# Nanobody replacements against a phage head-tail adapter protein

The target is a phage head-tail adapter protein from Lactobacillales, possibly a single domain of it.

Target sequence: MNITINDLNQRISFAEERTLVDEYGTPYGKEYVEFGSAWAHVSNLHGDEYYSALGLSLEKELKFTIRYRDDISEDTAITFRDNVYNITFIDNIRYRNRFMELRASLRGG

Starting nanobody binder, numbered sequentially along the chain: QVQLVESGGGLVQAGGSLRLSCAASRSDYRFSSMGWYRQAPGKQRELVADIFSSGDTFYADSVKGRFTIARDNAKNTAYLQMNSLKPEDTAVYYCNAKQIGNTVERLWGQGTQVTVSS

The predicted pose of the binder on its target:
Amino acid sequence: MNITINDLNQRISFAEERTLVDEYGTPYGKEYVEFGSAWAHVSNLHGDEYYSALGLSLEKELKFTIRYRDDISEDTAITFRDNVYNITFIDNIRYRNRFMELRASLRGG
Amino acid sequence: QVQLVESGGGLVQAGGSLRLSCAASRSDYRFSSMGWYRQAPGKQRELVADIFSSGDTFYADSVKGRFTIARDNAKNTAYLQMNSLKPEDTAVYYCNAKQIGNTVERLWGQGTQVTVSS
Repeated sequence: MNITINDLNQRISFAEERTLVDEYGTPYGKEYVEFGSAWAHVSNLHGDEYYSALGLSLEKELKFTIRYRDDISEDTAITFRDNVYNITFIDNIRYRNRFMELRASLRGG
Repeated sequence: QVQLVESGGGLVQAGGSLRLSCAASRSDYRFSSMGWYRQAPGKQRELVADIFSSGDTFYADSVKGRFTIARDNAKNTAYLQMNSLKPEDTAVYYCNAKQIGNTVERLWGQGTQVTVSS
């Protein structure tokens, strides 16, 4: 499947766990902090869009294709349509750093 | 209970500018992001801009280059400078924010009307 910029039509958000510090620099906790957002193409792991966009949020495993960025790691959490996903695999070689694929599994409640 | 209080909307002619403000009612809340969505009659609410506590920004393509979002973390306030306004920018603009530790739920303001006449 060829991905163009116009296929990136679903919004996702990124968060990572960060140490929270007070005004004196003293650590007081750790929380997930949203640090960014991207437009994404969302599909099942096979790349098919046979499911409606509303149905994709029920899948336990999804693939998110976004424009390349260097601040995403396997420790990054993805929020899509009120669900949180854990990244299981990052692939940016196929697109020669123009796009990247993020395979992710629904976070257990 | 924290509230987001919006201001700065109004009527303006095409090509004009407006500056929206969004202030949190409590200074002891920390937000990972603040931003605006907008909703025109008969349309779905759409993203306009987000700004993160780091200072990073995210804009819808339709406003990029014309709108600038900023935040003042000490005042828990976000600002949206809207330049080169077009009639299609006419909408109710809703401030929103995510609290640190909550990556899903958004807190929403009451909305402010922006009307751009031709």

All structures and binding effects described here come from computed models of the complex, not from measurements.

## Y29F and G101R

In the starting binder, Y29 of CDR1 has no stable target contact, and G101 of CDR3 forms a backbone hydrogen bond with the backbone of target Y32. If we introduce Y29F and G101R, what we see is tighter predicted binding, and this mutant becomes the current lead.

F29 also makes no stable contact, but R101 packs against target E31 and forms a salt bridge with it. The pose shifts: binder S32 now hydrogen-bonds to target E34, binder Y37 and L47 let go of target R11, and binder R30 approaches the like-charged target R18. The new charge pair is a plausible source of the gain, although the replacements are not separated here.

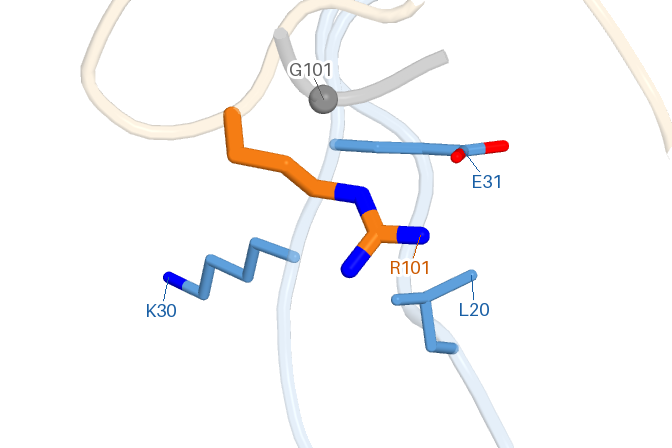
G101R near target L20, K30 and E31, with the old binder laid onto the new pose; the old side chain is gray, the new one orange and target residues blue. In every panel, a dashed line is a polar contact in that particular model; only those that persist from model to model count as bonds in the text.

## K98G

K98 in CDR3 forms a salt bridge with target E34. K98G in the binder is expected to lower affinity sharply, and the current lead stays. The mutant cannot be placed on the target with confidence. Glycine removes the positive charge facing E34 and loosens the backbone at the base of the loop, and either effect could contribute.

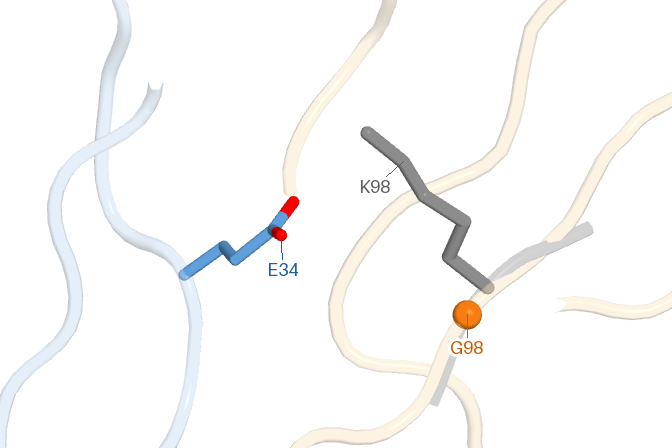
K98G beside target E34.

## D56N and R101G

D56 in CDR2 only grazes target F35 and G36, while binder R101 pairs with target E31. Binding is evaluated for D56N with R101G, which badly hurts it in the model, so neither is kept.

N56 hydrogen-bonds to the backbone of target F35, and binder S53 and S54 gain bonds to the backbone of target E34. However, G101 merely brushes target V84 and R107, and binder F52 and F58 lose packing on target S37 and W39, respectively. The lost salt bridge and aromatic packing probably outweigh the added hydrogen bonds.

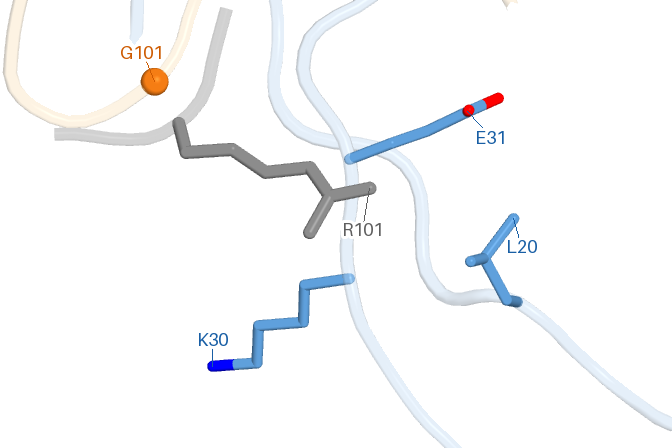
R101G near target L20, K30 and E31.

## D56R and N102G

Binder D56 lies lightly against target F35 and G36, and N102 in CDR3 hydrogen-bonds to target R107. Basically, D56R with N102G pushes predicted binding far downward, and the current lead stands. No reliable pose emerges. A long, positive side chain may fit poorly at 56, or glycine may make CDR3 too flexible.

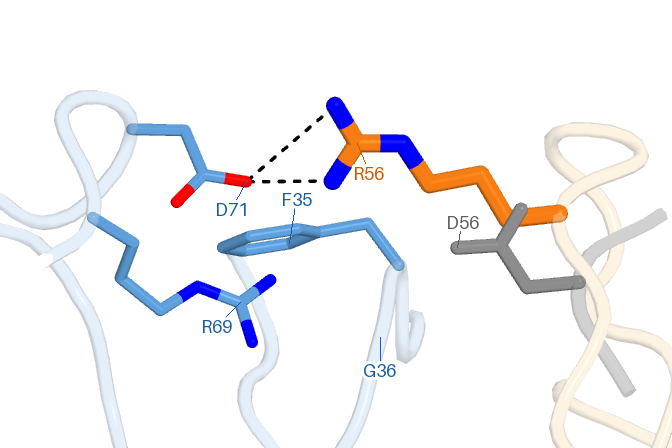
D56R near target F35, G36, R69 and D71.

## F58R and I100L

F58 in CDR2 packs against target R11 and W39. I100 in CDR3 rests on target Y32, E34 and T79 and shares a backbone hydrogen bond with Y32. F58R with I100L appears highly detrimental to predicted binding and is discarded.

The complex is too uncertain to show new contacts. Arginine would put a positive charge beside target R11 in place of an aromatic ring, which seems the harsher change, but the different branching of leucine may also matter.

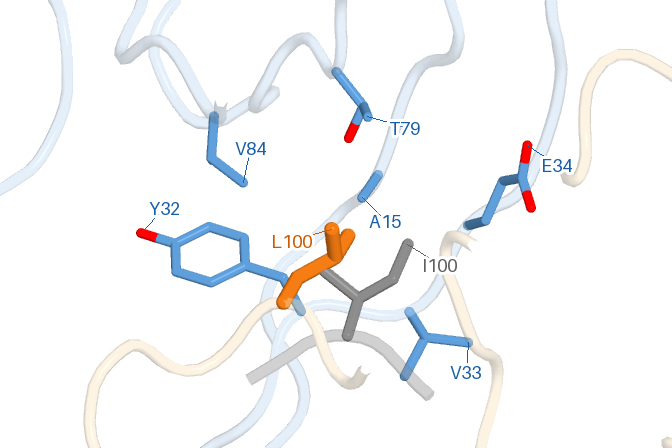
I100L among target A15, Y32, V33, E34, T79 and V84.

## R30I and N102W

R30 in CDR1 packs against target R18 despite their like charges, and binder N102 hydrogen-bonds to target R107. The R30I and N102W mutations together severely compromise predicted affinity, leaving the current lead in place. The model finds no dependable binding arrangement. Any relief of repulsion at 30 may be outweighed by lost packing there or by the bulk of tryptophan at 102.

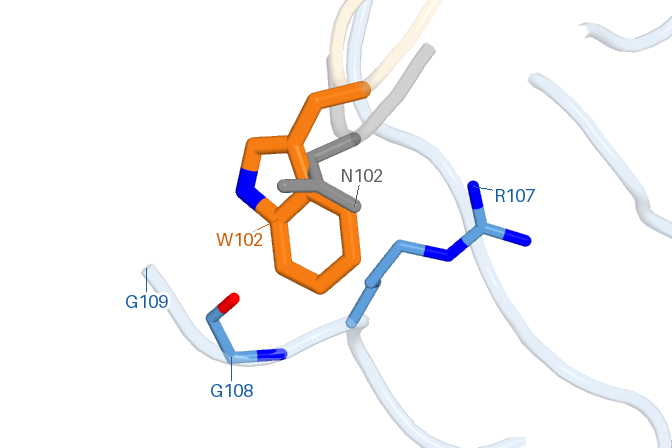
N102W near target R107, G108 and G109.

## S54Y

S54 in CDR2 hydrogen-bonds to the backbone of target F35. If we introduce S54Y, predicted binding holds about steady, and the current lead is retained.

Y54 gives up that bond, but packs on target E16 and F35 and hydrogen-bonds to E16. In CDR3, N102 loses its bond to target R107 and V104 its backbone bond to target D82. Gains and losses seem to cancel, and position 54 evidently has room for a large ring.

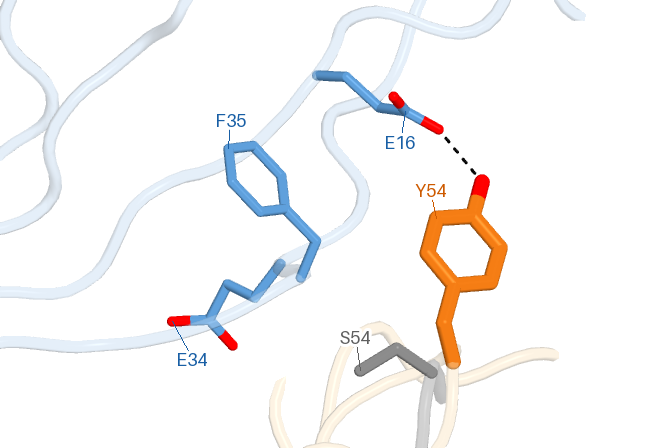
S54Y near target E16, E34 and F35.

## S54I and V104L

Binder S54 bonds to the backbone of target F35. V104 in CDR3 packs on target T79 and D82 and makes a backbone hydrogen bond with D82. S54I with V104L in the binder is expected to lower affinity greatly, and the pair is dropped.

No trustworthy pose results. Size alone at 54 is an unlikely cause, since tyrosine fits. Isoleucine's branched, nonpolar side chain may suit that spot poorly, or leucine may crowd the contact at 104.

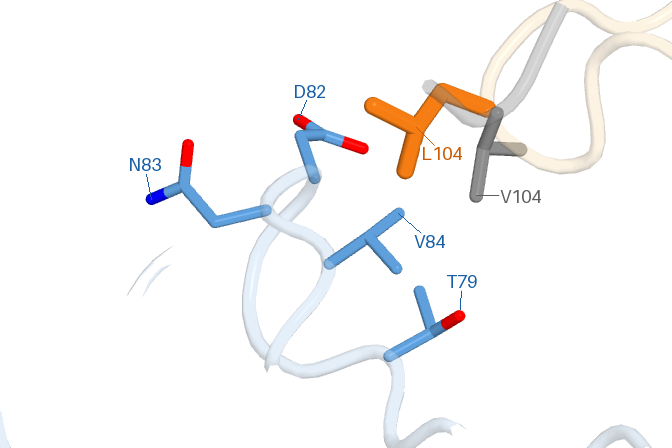
V104L near target T79, D82, N83 and V84.

## S33T and D56N

S33 in CDR1 hydrogen-bonds to target E34, and binder D56 makes only glancing contact with target F35 and G36. Binding is evaluated for S33T with D56N, which helps it in the model. This mutant becomes the current lead.

T33 keeps the bond to E34, and N56 adds one to the backbone of target F35. Binder K98 gains packing on E34, while binder S32 loses its bond to that side chain. Unlike aspartate, asparagine can donate a hydrogen bond, which may suit an exposed strand backbone, though threonine could share the credit. The earlier setback with D56N now seems more likely to reflect its partner, R101G.

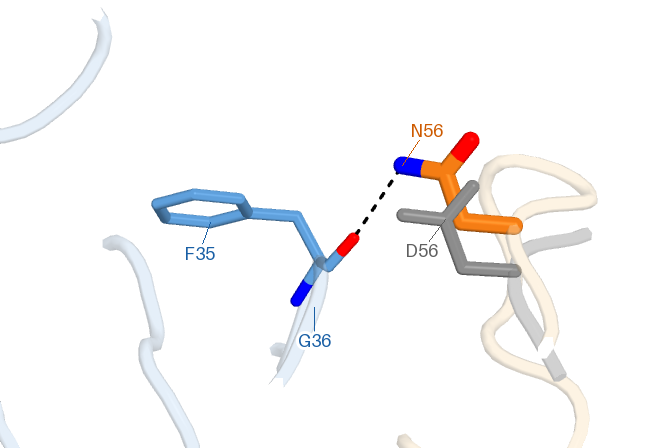
D56N beside target F35 and G36.

## T103V

T103 in CDR3 sits at the fringe of target D82 and V84. Basically, T103V pushes predicted binding upward, and it is carried forward in the current lead.

V103 itself only skims V84, so its own contacts do not explain the gain. Elsewhere, binder F31 now packs on target L20 and V33, and binder K98 hydrogen-bonds to target T79. Binder S32, I100 and V104 lose bonds to the target backbone. Exchanging a hydroxyl for a methyl group may reseat the loops in a way that favors side-chain packing.

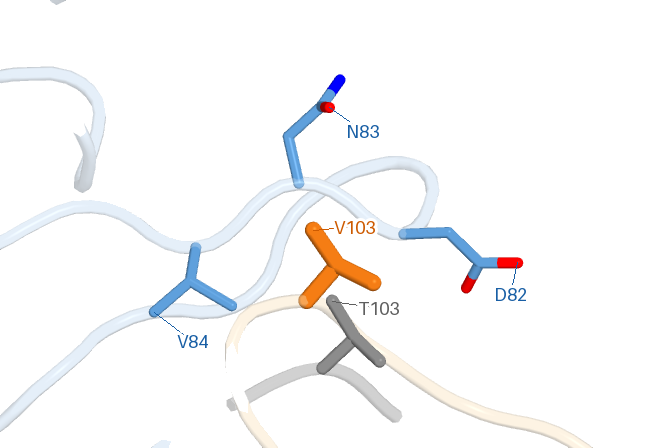
T103V near target D82, N83 and V84.

## R106T

R106 in CDR3 packs against target D82 and forms a salt bridge with it. R106T appears detrimental to predicted binding and is not adopted.

T106 has no lasting target contact, and binder K98 loses its packing on target E34 and its bond to T79. New backbone bonds from binder R101 and V104 do not compensate. The acidic target loop probably calls for arginine's reach and charge.

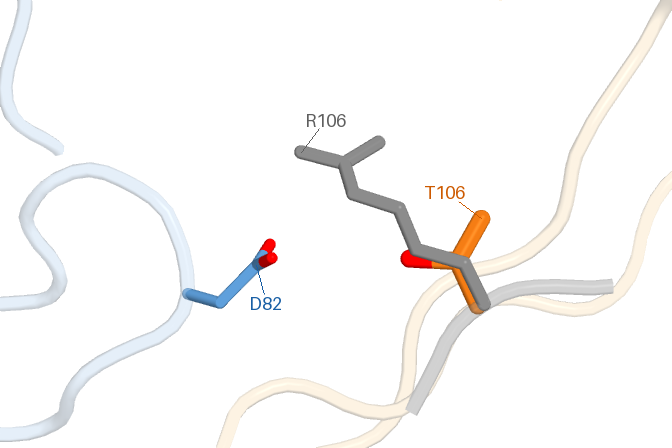
R106T beside target D82.

## S54T and N102S

Binder S54 packs on target F35 and bonds to its backbone, while binder N102 now just brushes target R107. The S54T and N102S mutations compromise predicted affinity, so the current lead is unchanged.

T54 keeps the packing but not the hydrogen bond, and S102 only grazes target V84 and R107 to G109. Binder F52 loses target S37, although binder V104 regains its backbone bond to target D82. Unlike tyrosine, threonine offers no new contact in exchange for the lost bond, which may account for part of the decline.

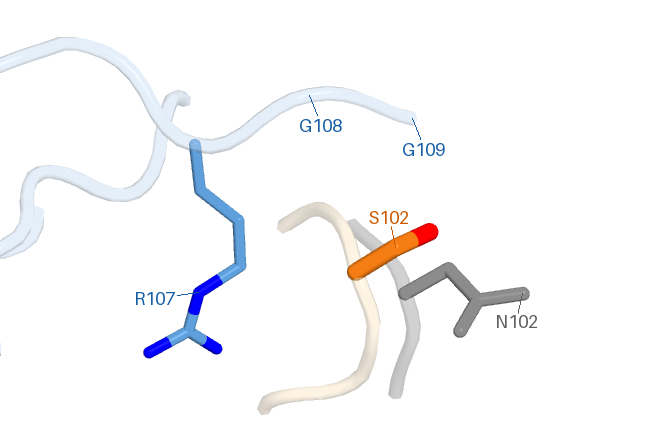
N102S near target R107, G108 and G109.

## R101G

Binder R101 packs on target E31 and forms a salt bridge with it. If we introduce R101G alone, the model shows looser binding, and arginine stays.

The backbone of G101 bonds to target R107, but the E31 contact disappears. Binder F31 also leaves target L20 and V33, and binder K98 loses target T79, while binder S32, N102 and V104 gain contacts. This isolated reversal supports a real contribution from R101 in the model, probably through charge pairing and positioning of the loops.

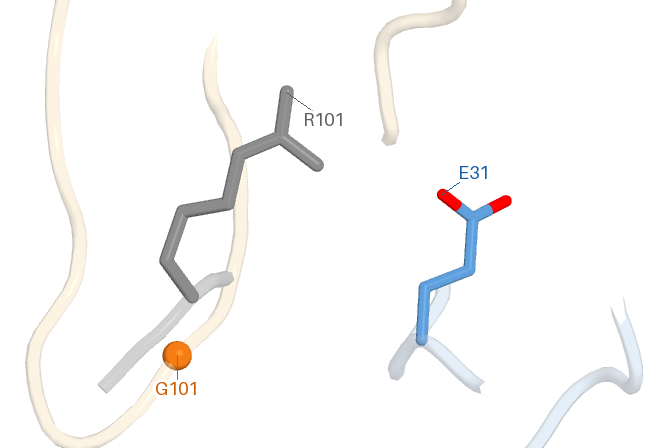
R101G beside target E31.

## N56G

Binder N56 hydrogen-bonds to the backbone of target F35. N56G in the binder is expected to lower affinity, and the current lead remains.

G56 makes no stable contact. Its neighbors loosen too, with S54 leaving target F35 and F52 leaving target S37, despite added contacts at binder T33, R101 and N102. Asparagine seems to help hold this whole part of CDR2 against the target strand.

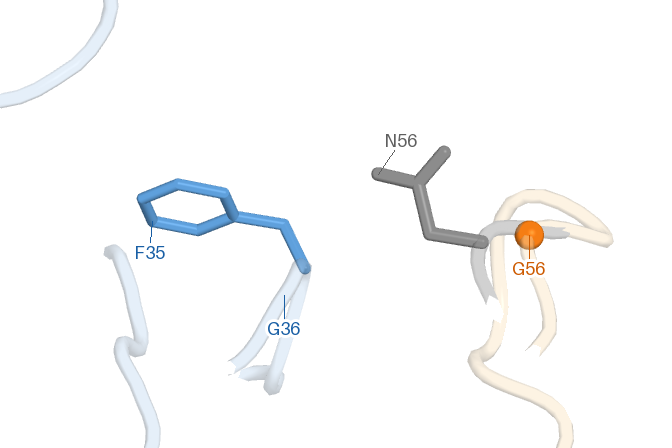
N56G beside target F35 and G36.

## N56I and V103D

Binder N56 bonds to the target F35 backbone, and binder V103 lightly touches target V84. Binding is evaluated for N56I with V103D, which hurts it severely in the model, and both are set aside.

The mutant has no well-defined pose. The isoleucine side chain cannot hydrogen-bond, and aspartate would bring a negative charge toward target V84 and the acidic D82. Either could be responsible.

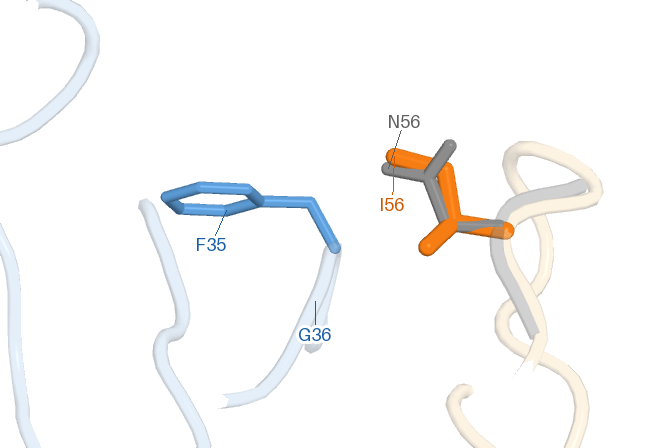
N56I near target F35 and G36, with the mutant laid onto the earlier design's pose.

## T33S and N56R

Binder T33 hydrogen-bonds to target E34, and binder N56 to the backbone of target F35. Basically, T33S with N56R pushes predicted binding steeply downward, and the current lead holds.

The placement of this mutant is unreliable. Serine at 33 gives a bound pose in earlier designs, whereas arginine at 56 also features in another mutant that lacks one. Suspicion therefore falls on arginine, although it is never tested alone.

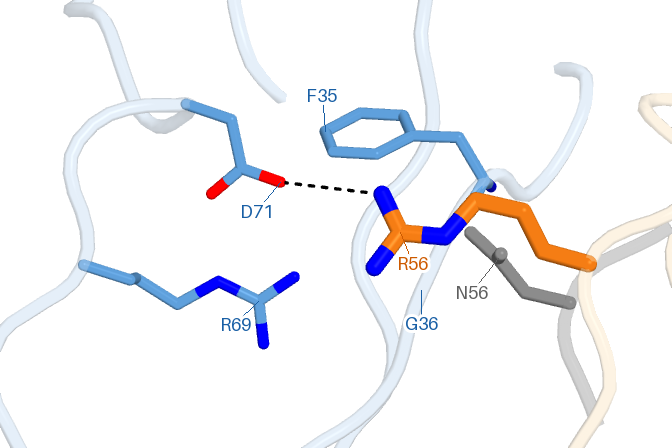
N56R near target F35, G36, R69 and D71.

## F31L and F52L

F31 in CDR1 packs on target L20 and V33, and F52 in CDR2 lies along target E34, F35, G36 and S37. F31L with F52L appears strongly detrimental to predicted binding, so both phenylalanines stay.

L31 touches target E31 and V33 but not L20, and L52 no longer reaches S37. Binder S54 also loses target F35, while binder R101 adds a backbone bond to target R107. Leucine is hydrophobic, but probably covers these strands less well than a flat ring at one or both positions.

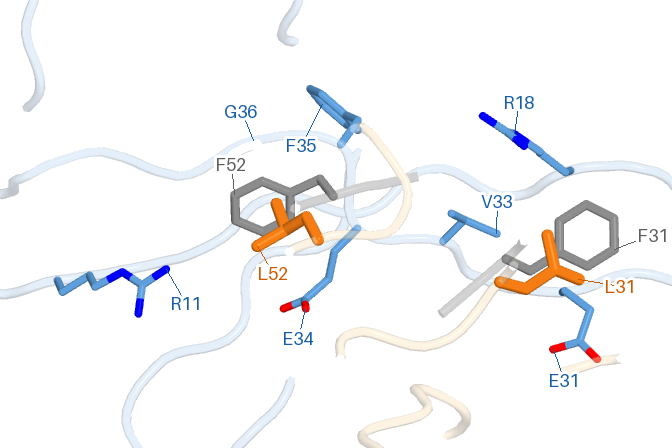
F52L and F31L near target R11, R18, E31, V33, E34, F35 and G36.

## E105F and R106Y

E105 in CDR3 has no persistent target contact, while binder R106 packs on target D82 and forms a salt bridge with it. The E105F and R106Y mutations heavily compromise predicted affinity and are not kept.

No credible pose is obtained. Tyrosine cannot replace the charge pair, in line with the decline for R106T. The greater loss here may reflect adjacent bulky rings disturbing CDR3.

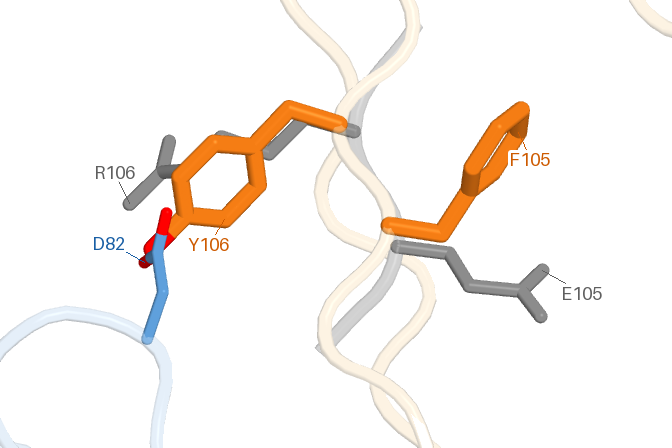
R106Y and E105F near target D82, with the mutant laid onto the earlier design's pose.

## S53F and S54R

S53 in CDR2 skims target V33 and E34, and binder S54 packs on target F35 and bonds to its backbone. If we introduce S53F and S54R, what we see is looser predicted binding, and the current lead stays.

F53 packs on target V33, R54 forms a salt bridge with target E16, and binder I100 regains its backbone bond to target Y32. However, position 54 leaves F35, binder F52 loses target S37, and binder F31 moves from target L20 to R18. The new contacts seem to cost more in established packing than they return.

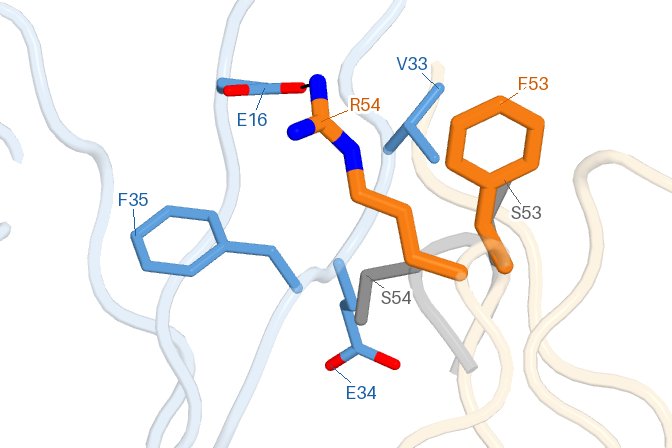
S54R and S53F near target E16, V33, E34 and F35.

## The final design

The best design carries Y29F, S33T, D56N, G101R and T103V. It is predicted to bind far better than the starting nanobody, and its interface is modelled with confidence.

Final binder sequence: QVQLVESGGGLVQAGGSLRLSCAASRSDFRFSTMGWYRQAPGKQRELVADIFSSGNTFYADSVKGRFTIARDNAKNTAYLQMNSLKPEDTAVYYCNAKQIRNVVERLWGQGTQVTVSS

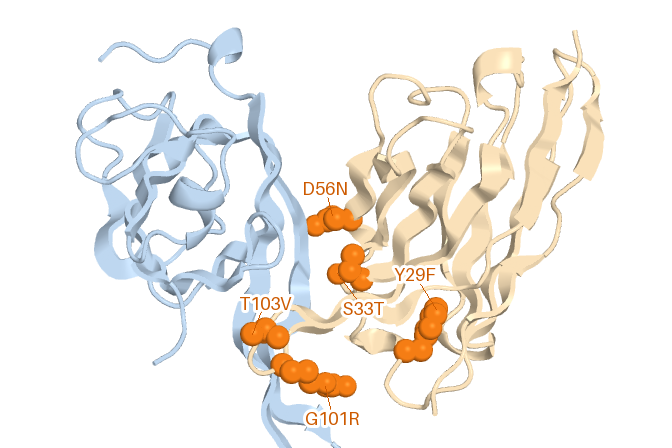
The whole final complex, with the target pale blue, the binder pale orange and side chains that differ from the start as orange spheres.

## What the predictions favor for this target

The predictions favor positive side chains in CDR3 facing the target's acidic residues: K98 at E34, R101 at E31 and R106 at D82. Replacing any of these alone weakens modelled binding, most severely for K98G. In the opposite sense, binder D50 pairs with target R11, beside the packing of framework L47, though neither binder position is varied.

Along the target strands, the models favor phenylalanine at binder 31 against L20 and V33, at 52 along E34 to S37, and at 58 against R11 and W39. Binder I100 and V104 add branched hydrophobic packing around target T79. Evidence for these positions comes only from paired replacements. Valine is preferred to threonine at 103, apparently for indirect reasons.

Compact hydrogen-bond donors suit binder 33, facing target E34, and binder 54 and 56, facing the target F35 backbone. Asparagine is the favored residue at 56, and 54 accepts tyrosine about as well as serine. The predictions argue against removing the CDR3 salt bridges, shrinking the aromatic contacts, putting glycine or probably arginine at 56, and adding contacts that pull CDR2 away from its target strand.